Shaping a minibinder against an EthD family reductase

How does a small protein grip a surface where oily side chains, exposed backbone and charges of both signs lie close together? That was the problem posed by this largely helical site on an EthD family reductase from Actinomycetes. A binder has to cover the nonpolar parts without stranding polar groups away from water.

The target sequence, possibly one domain of the protein, was: MSVSFFAIYRVPEDKAAFDKSYFEQHVPIVAKWPGIVETRIHKVTQPLGGSPELHVITEIVFASKEDAMAALGSEPGKESAQDLASWGGDKFITLMLAEPVEL

The starting minibinder, 80 residues long, was: VIILKVSKEEFEANKVYFDLFFRNFAKLGDVDYDEVVDVTFDDDDVYVKLYLDSDDDDARELAEDFFYFIKGFKDVEEVN

In silico complex, binder last:
């Protein structure tokens, strides 16, 4: 069963600084994770309501939950966690695993 | 029960994920954290005890998730 790893970020105080660190520094490290089937990254351009306000929504698809969890524990997984903390991105993140629902 | 031995260096390198995951794993499973995992420290090593034999299905599933997370580590030793 495929699974998606979601990293969802609240609106930071300085969007430009966040975006520079995230897209120029963090994303290239995450791209080294083993087992990635697909990566989708969305920047929220028009909020339509609800709380909290969100800035970036990242989805990384894996073939299994086992693969997703092992990627987090891998060397590039650990490097990406250290990177996130180094510029404070860890303060805005919510993480989850989710399965696709057949419609 | 499985006990995994990791170095303090490996544990610290994953500290951000440990901080984000442990509370969220327990909340997502609606289980007592102590029924999933127990972490103890020695001078140079960290012992992660995983209750893969728990009678609580939700706790056992979360312990399996943590097991696969640690399987991604560079250096890990099963000690039981």
């Amino acid at each position: 069963m495929s699974v998606s790893f979601f990293a969802i970020y609240r609106v930071p105080e300085d969007k430009a600084a966040f975006d520079k660190s995230y897209f120029e520094q963090h994303v290239p490290i995450v791209a080294k994770w083993p087992g990635i089937v697909e990566t989708r990254i969305h920047k929220v351009t028009q909020p339509l309501g609800g709380s909290p306000e969100l800035h970036v929504i990242t989805e990384i698809v894996f073939a299994s939950k086992e693969d997703a969890m092992a990627a987090l524990g891998s060397e590039p997984g650990k490097e990406s966690a250290q990177d996130l903390a180094s510029w404070g991105g860890d303060k805005f993140i919510t993480l989850m695993l989710a399965e696709p629902v057949e419609l | 029960v499985i006990i995994l031995k990791v170095s303090k260096e490996e544990f610290e390198a994953n500290k951000v994920y440990f901080d984000l995951f442990f509370r969220n794993f327990a909340k997502l499973g609606d289980v007592d954290y102590d029924e999933v995992v127990d972490v103890t420290f020695d001078d140079d090593d960290v012992y992660v005890k995983l209750y893969l034999d728990s009678d609580d299905d939700d706790a056992r599933e979360l312990a399996e998730d943590f097991f696969y997370f640690i399987k991604g580590f560079k250096d890990v030793e099963e000690v039981n």

All the structures and changes in binding described here were computed, and none was measured at the bench.

In the starting model, the binder's first helix laid Tyr17, Leu20 and Phe21 on a patch that included target Leu72, Ala81, Ile93 and Leu95. Its second helix set Phe69 against target Met69, Leu72 and Gly73, while binder Glu61 and Asp65 formed salt bridges with target Lys65. Each new design was made from the best design so far and compared with it, and every change refers to the binder.

1. We begin with Glu61→Asp + Lys74→His, and the modelled interface deteriorated. Binder Glu61 had paired with target Lys65, and binder Lys74 had rested against target Glu75. Aspartate has a shorter reach and histidine is mostly uncharged, so either could have weakened an attraction. The binder could not be placed reliably, however, so that remained a guess, and the pair was dropped.

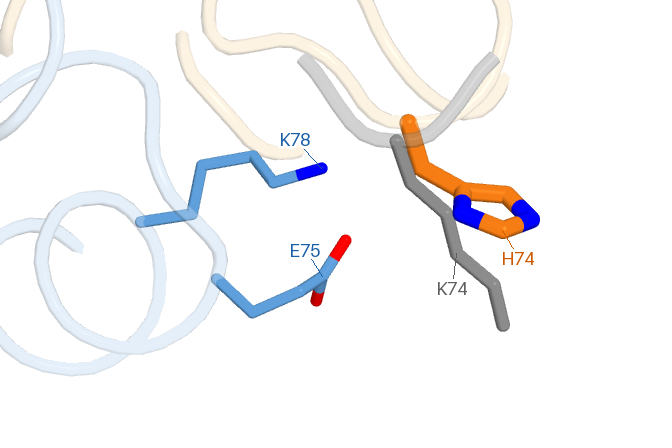
Lys74→His near target Glu75 and Lys78, with the old side chain in gray, the new one in orange and target residues in blue. Each close-up shows one of several predicted models, with close polar atoms joined by dashes; the text follows the consensus of the predictions, so the two can differ.

2. With Phe21→Trp + Phe73→Leu, the modelled interface deteriorated. Binder Phe21 had touched target Leu72, while binder Phe73 had lain on target Gly73, their backbones sharing a hydrogen bond. One side chain grew and the other lost its ring, but no trustworthy arrangement emerged to show which mattered. Neither was kept.

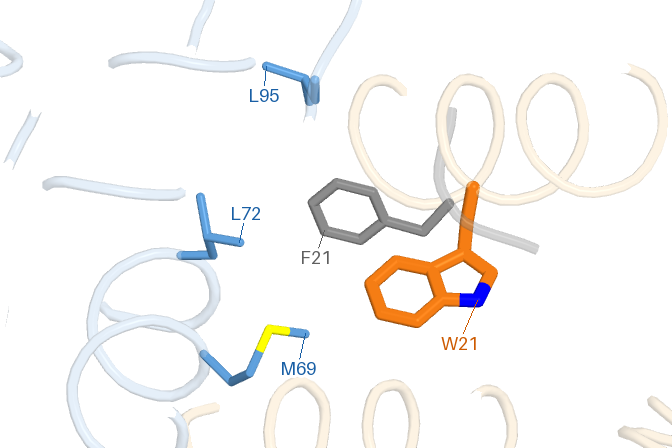
Phe21→Trp beside target Met69, Leu72 and Leu95.

3. Next came Ala13→Ile + Tyr68→Phe, which made the modelled interface deteriorate. Binder Ala13 had sat against target Lys78 with a backbone hydrogen bond to Gln82, and binder Tyr68 had leaned on target Glu66. Added bulk or the missing hydroxyl might have been responsible, though the new complex was too uncertain to read. The starting design stood.

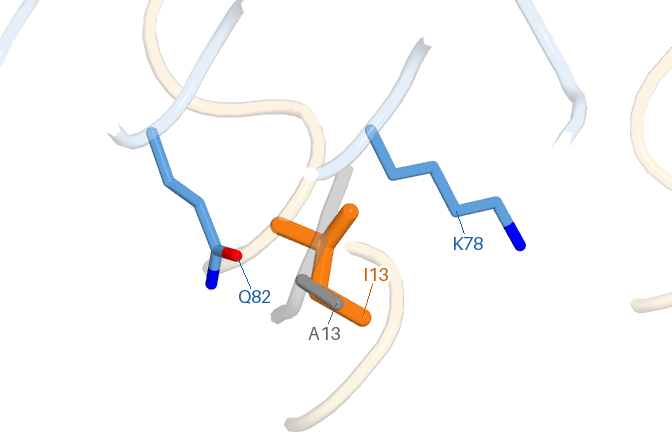
Ala13→Ile with target Lys78 and Gln82.

4. Gly72→Asn, in the second helix, improved the modelled interface. The glycine had only grazed target Ala70, Gly73 and Ser74, and asparagine just brushed the first two. Binder Phe21 even lost its contact with target Leu72, and binder Phe73 its hydrogen bond to target Gly73. The contacts therefore did not explain the gain, but Asn72 was carried forward.

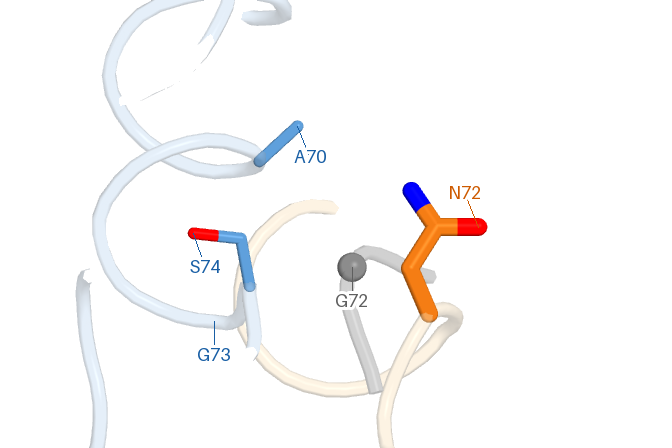
Gly72→Asn opposite target Ala70, Gly73 and Ser74.

5. After Tyr17→Trp + Leu62→Met, the modelled interface improved. The tyrosine had nestled among target Leu72, Gly77, Ala81 and Leu95, hydrogen bonding to the Gly77 backbone. Tryptophan kept these contacts, reached target Trp33 and added a hydrogen bond to the backbone of target Leu72, a residue that binder Phe21 now touched again. Binder position 62 had no lasting contact before or after. The larger ring was thus the likelier cause, although this design did not separate the two changes. Both were kept.

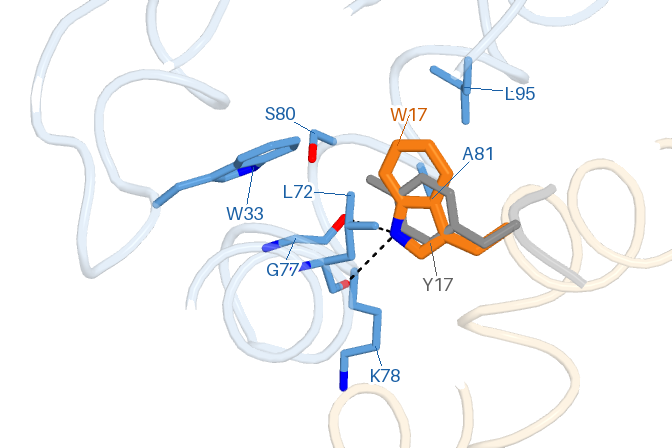
Tyr17→Trp among target residues including Trp33, Leu72, Gly77, Ala81 and Leu95.

6. Leu20→Ala caused a large deterioration in the modelled interface. Leucine had spanned the target's strand residues Ile93 and Leu95, whereas alanine reached only Leu95. Contacts appeared elsewhere, including binder Val16 on target Asp90, but apparently could not replace that nonpolar cover. Leucine stayed.

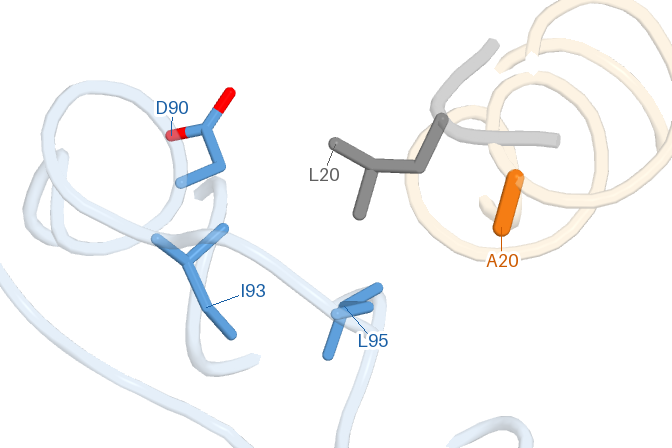
Leu20→Ala facing target Asp90, Ile93 and Leu95.

7. With Phe69→Pro, the modelled interface deteriorated sharply. The ring had covered target Met69, Leu72 and Gly73, and proline retained only Met69. Binder Phe21 also came away from target Met69 and Leu72. Lost packing was a plausible cause, perhaps compounded by proline's inability to donate a backbone hydrogen bond within a helix. The change was discarded.

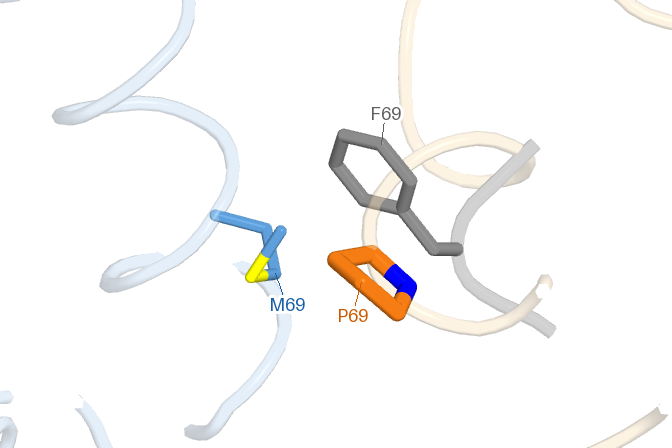
Phe69→Pro near target Met69, with the old binder laid onto the new pose.

8. Asp65→Lys reversed a charge, and the modelled interface deteriorated. Aspartate had touched target Met69 and formed a salt bridge with target Lys65, while the new lysine found no stable partner. The binder shifted, losing contacts from its Leu20, Phe21 and Tyr68. Repulsion between the two lysines was a reasonable inference, and this design was set aside.

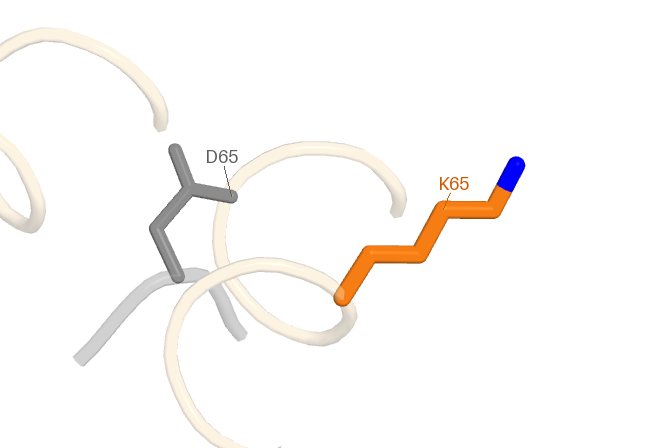
Asp65→Lys, with the old binder laid onto the new pose and no target residue close enough to draw.

9. At the same position, Asp65→Ser improved the modelled interface. Serine exchanged the salt bridge for a hydrogen bond to target Lys65 and still touched target Met69. Now consider its neighbours: binder Glu64 gained a salt bridge to that lysine, and binder Glu61 gained a backbone hydrogen bond with it. An acid at binder position 65 was evidently dispensable, perhaps because nearby residues could satisfy the charge. This became the best design so far.

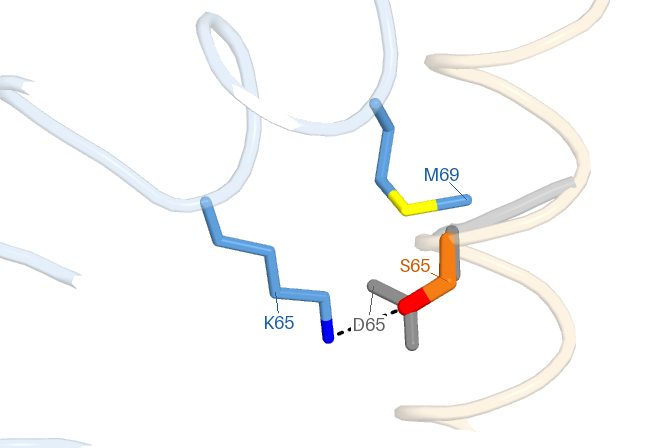
Asp65→Ser beside target Lys65 and Met69.

10. Tyr68→Trp + Phe69→Tyr enlarged adjacent aromatic residues, and the modelled interface deteriorated. Binder Tyr68 had by now been lying across target Lys65, Glu66 and Met69, but tryptophan touched only Glu66. Binder Lys71 also lost its salt bridge to that glutamate. The new Tyr69 kept the phenylalanine's partners, so the visible losses pointed toward position 68 without ruling out a cost for the added hydroxyl. Neither change survived.

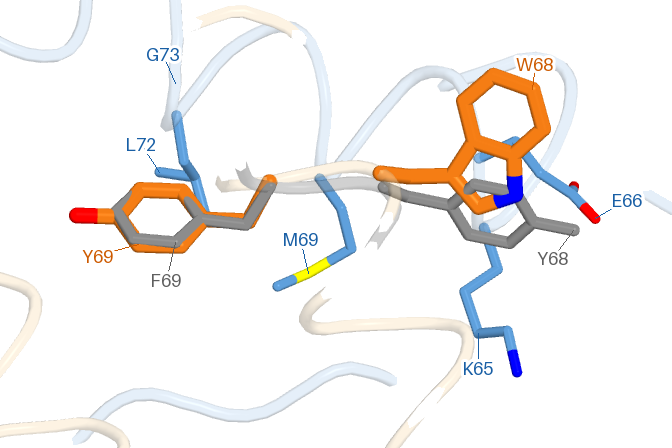
Tyr68→Trp + Phe69→Tyr against target Lys65, Glu66, Met69, Leu72 and Gly73.

11. Following Lys71→Tyr, the modelled interface deteriorated greatly. The lysine had formed a salt bridge with target Glu66, which neutral tyrosine could not reproduce. This suggested that positive charge was valuable there, although the prediction gave no dependable placement to inspect. Lysine was retained.

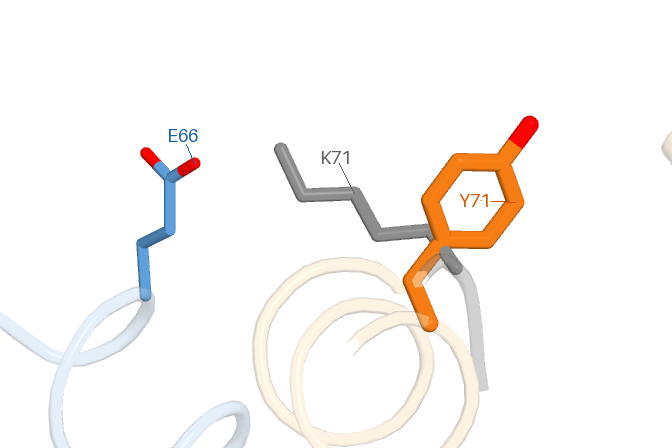
Lys71→Tyr near target Glu66, with the variant laid onto the earlier design's pose.

12. Trp17→Tyr restored the original residue, and the modelled interface deteriorated. Tyrosine made a hydrogen bond to target Ser80 but gave up target Trp33, Leu95 and the hydrogen bond to the Leu72 backbone. Because binder Met62 remained in place, this comparison isolated position 17. Tryptophan itself was favored, probably for its broader ring and its backbone bonding, and it stayed.

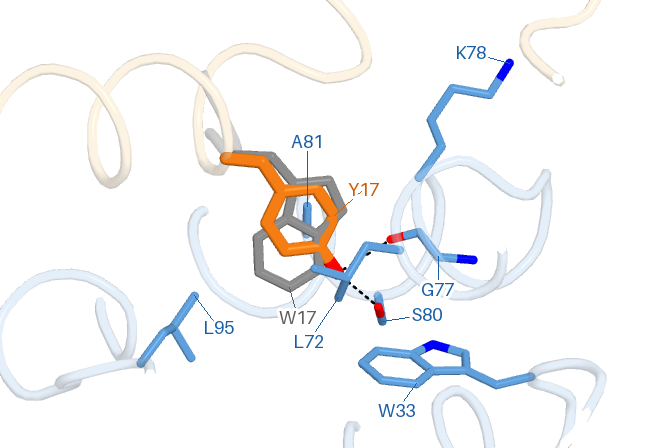
Trp17→Tyr among target residues including Trp33, Leu72, Gly77, Ser80 and Leu95.

13. Phe69→Ser brought a steep deterioration of the modelled interface. Where the ring had covered target Met69, Leu72 and Gly73, serine scarcely reached Met69. Backbone hydrogen bonds involving binder Ala13 and Glu61 disappeared too. Serine lacks proline's backbone constraint, so the missing ring was the simplest explanation common to both replacements. Phenylalanine remained.

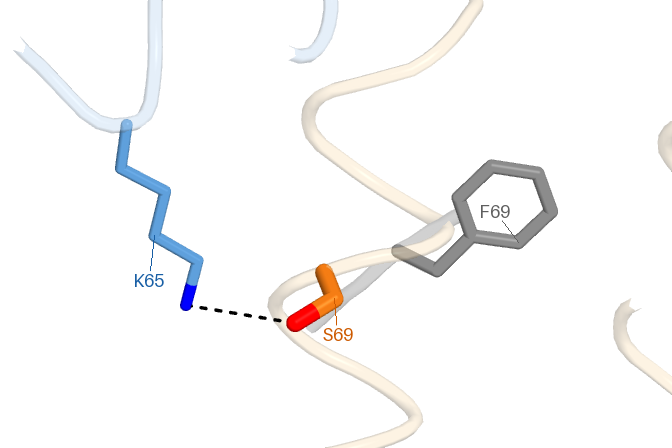
Phe69→Ser with target Lys65, the old binder laid onto the new pose.

14. With Glu64→Arg + Tyr68→Ala, the modelled interface deteriorated severely. Arginine gave up the glutamate's salt bridge to target Lys65 and only skimmed target Glu66. Alanine still touched Glu66 but lost the tyrosine's contacts with target Lys65 and Met69. Hydrogen bonds from binder Glu61 and Ser65 to that lysine also vanished. Stripping so many partners from one residue probably hurt, but neither change could be blamed alone. Both were dropped.

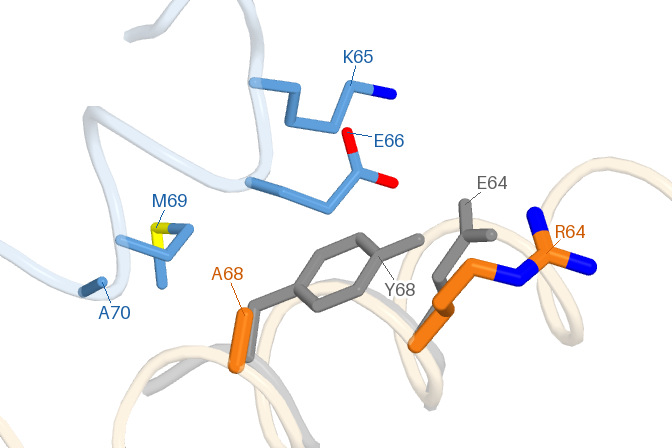
Glu64→Arg + Tyr68→Ala near target Lys65, Glu66, Met69 and Ala70.

15. Trp17→Phe + Phe69→Leu came next, and the modelled interface deteriorated by a wide margin. At binder position 17, phenylalanine kept only target Leu72 and Ala81, with no ring donor for hydrogen bonds. At binder position 69, leucine kept only target Leu72. Both replacements were hydrophobic, which suggested that size and shape mattered as well, though their separate costs were unknown. The best design so far was unchanged.

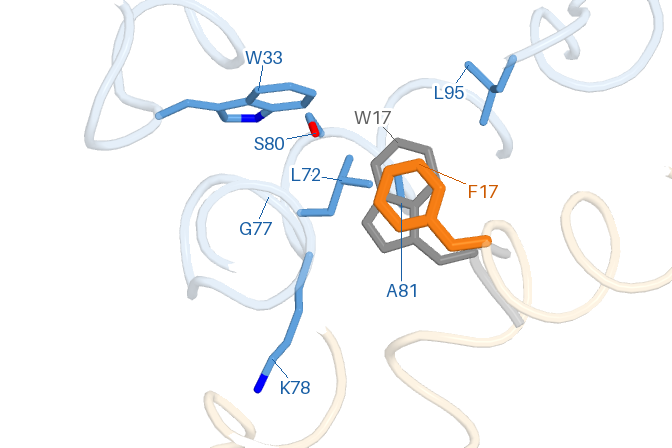
Trp17→Phe among target residues including Trp33, Leu72, Gly77, Ala81 and Leu95.

16. With Glu64→Arg + Ser65→Leu, the modelled interface improved. Binder position 64 switched its salt bridge from target Lys65 to target Glu66. Leucine gave up serine's hydrogen bond and lay against target Lys65 and Met69; remember that lysine has a long hydrocarbon stem beneath its charge. Some contacts were lost, including binder Trp17 on target Trp33. The same arginine had appeared in design 14, so its value may have depended on its neighbours, or leucine may have supplied the gain. The pair was carried forward together.

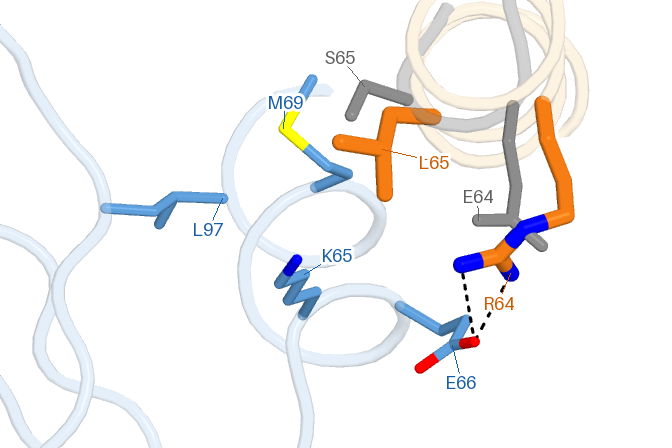
Glu64→Arg + Ser65→Leu beside target Lys65, Glu66, Met69 and Leu97.

17. Phe18→Leu + Phe22→Asp, both in the first helix, made the modelled interface deteriorate. Neither position held a consistent target contact before or after. Binder Trp17 nevertheless traded packing against target Ser80 and Leu84 for Trp33 and Gly77. Direct contacts offered no explanation, though the phenylalanines may have supported the binder's own fold. Both were left in place.

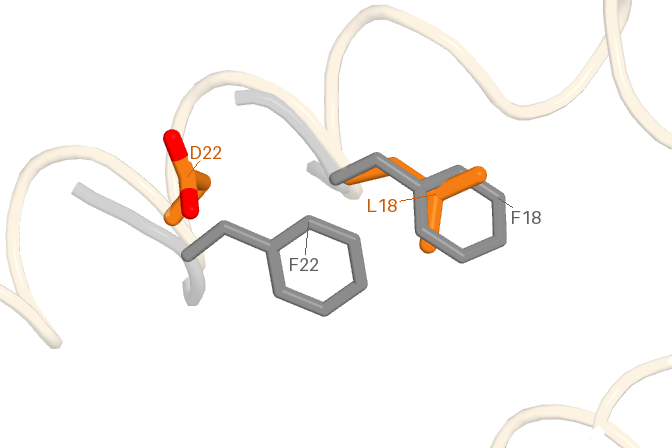
Phe18→Leu + Phe22→Asp, with no target residue close enough to draw.

18. Under Arg64→Leu + Asn72→Arg, the modelled interface deteriorated. Leucine lost the arginine's packing and salt bridge with target Glu66 and found no substitute. The new Arg72 rested on target Ala70 and Gly73, as the asparagine had by then been doing. The broken salt bridge was the more visible suspect, although it was not tested alone. Neither change was adopted.

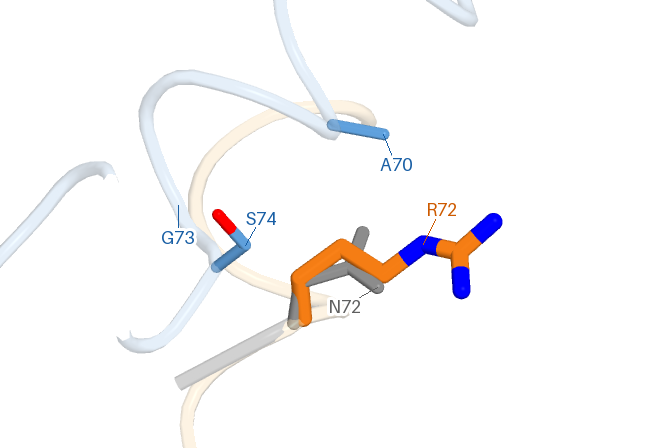
Asn72→Arg opposite target Ala70, Gly73 and Ser74.

The overall best was design 16, which differed from the start by Tyr17→Trp + Leu62→Met + Glu64→Arg + Asp65→Leu + Gly72→Asn. Its modelled interface was greatly improved over the starting one and was predicted with confidence.

Its sequence was: VIILKVSKEEFEANKVWFDLFFRNFAKLGDVDYDEVVDVTFDDDDVYVKLYLDSDDDDAREMARLFFYFIKNFKDVEEVN

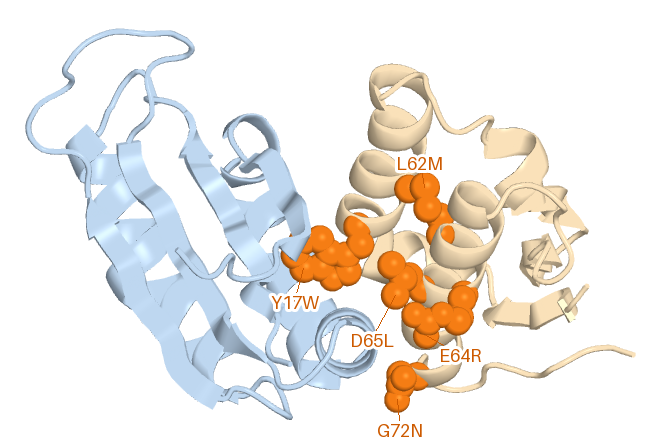
The whole final complex, with the target in pale blue, the binder in pale orange and the side chains that differ from the start as orange spheres.

So what did this target want from a binder? Above all, the predictions favored large nonpolar side chains at three binder positions. They preferred tryptophan at 17, filling the space around target Leu72, Ala81 and Leu95 while hydrogen bonding to backbone. They preferred leucine at 20, long enough to span target Ile93 and Leu95, and phenylalanine at 69, covering target Met69, Leu72 and Gly73.

Beside that core, the predictions favored positive charge facing target Glu66, most clearly binder Lys71 and more tentatively Arg64. At binder position 65 they favored a neutral residue, either serine or, together with Arg64, leucine. Asparagine was preferred to glycine at binder position 72 for no evident reason, and binder Tyr68 seemed worth keeping, although it was only ever replaced alongside another change.

The things to avoid, by these predictions, were shrinking any of the three anchors, placing a lysine at binder position 65 opposite target Lys65, and assuming that residues with no target contact were free to change.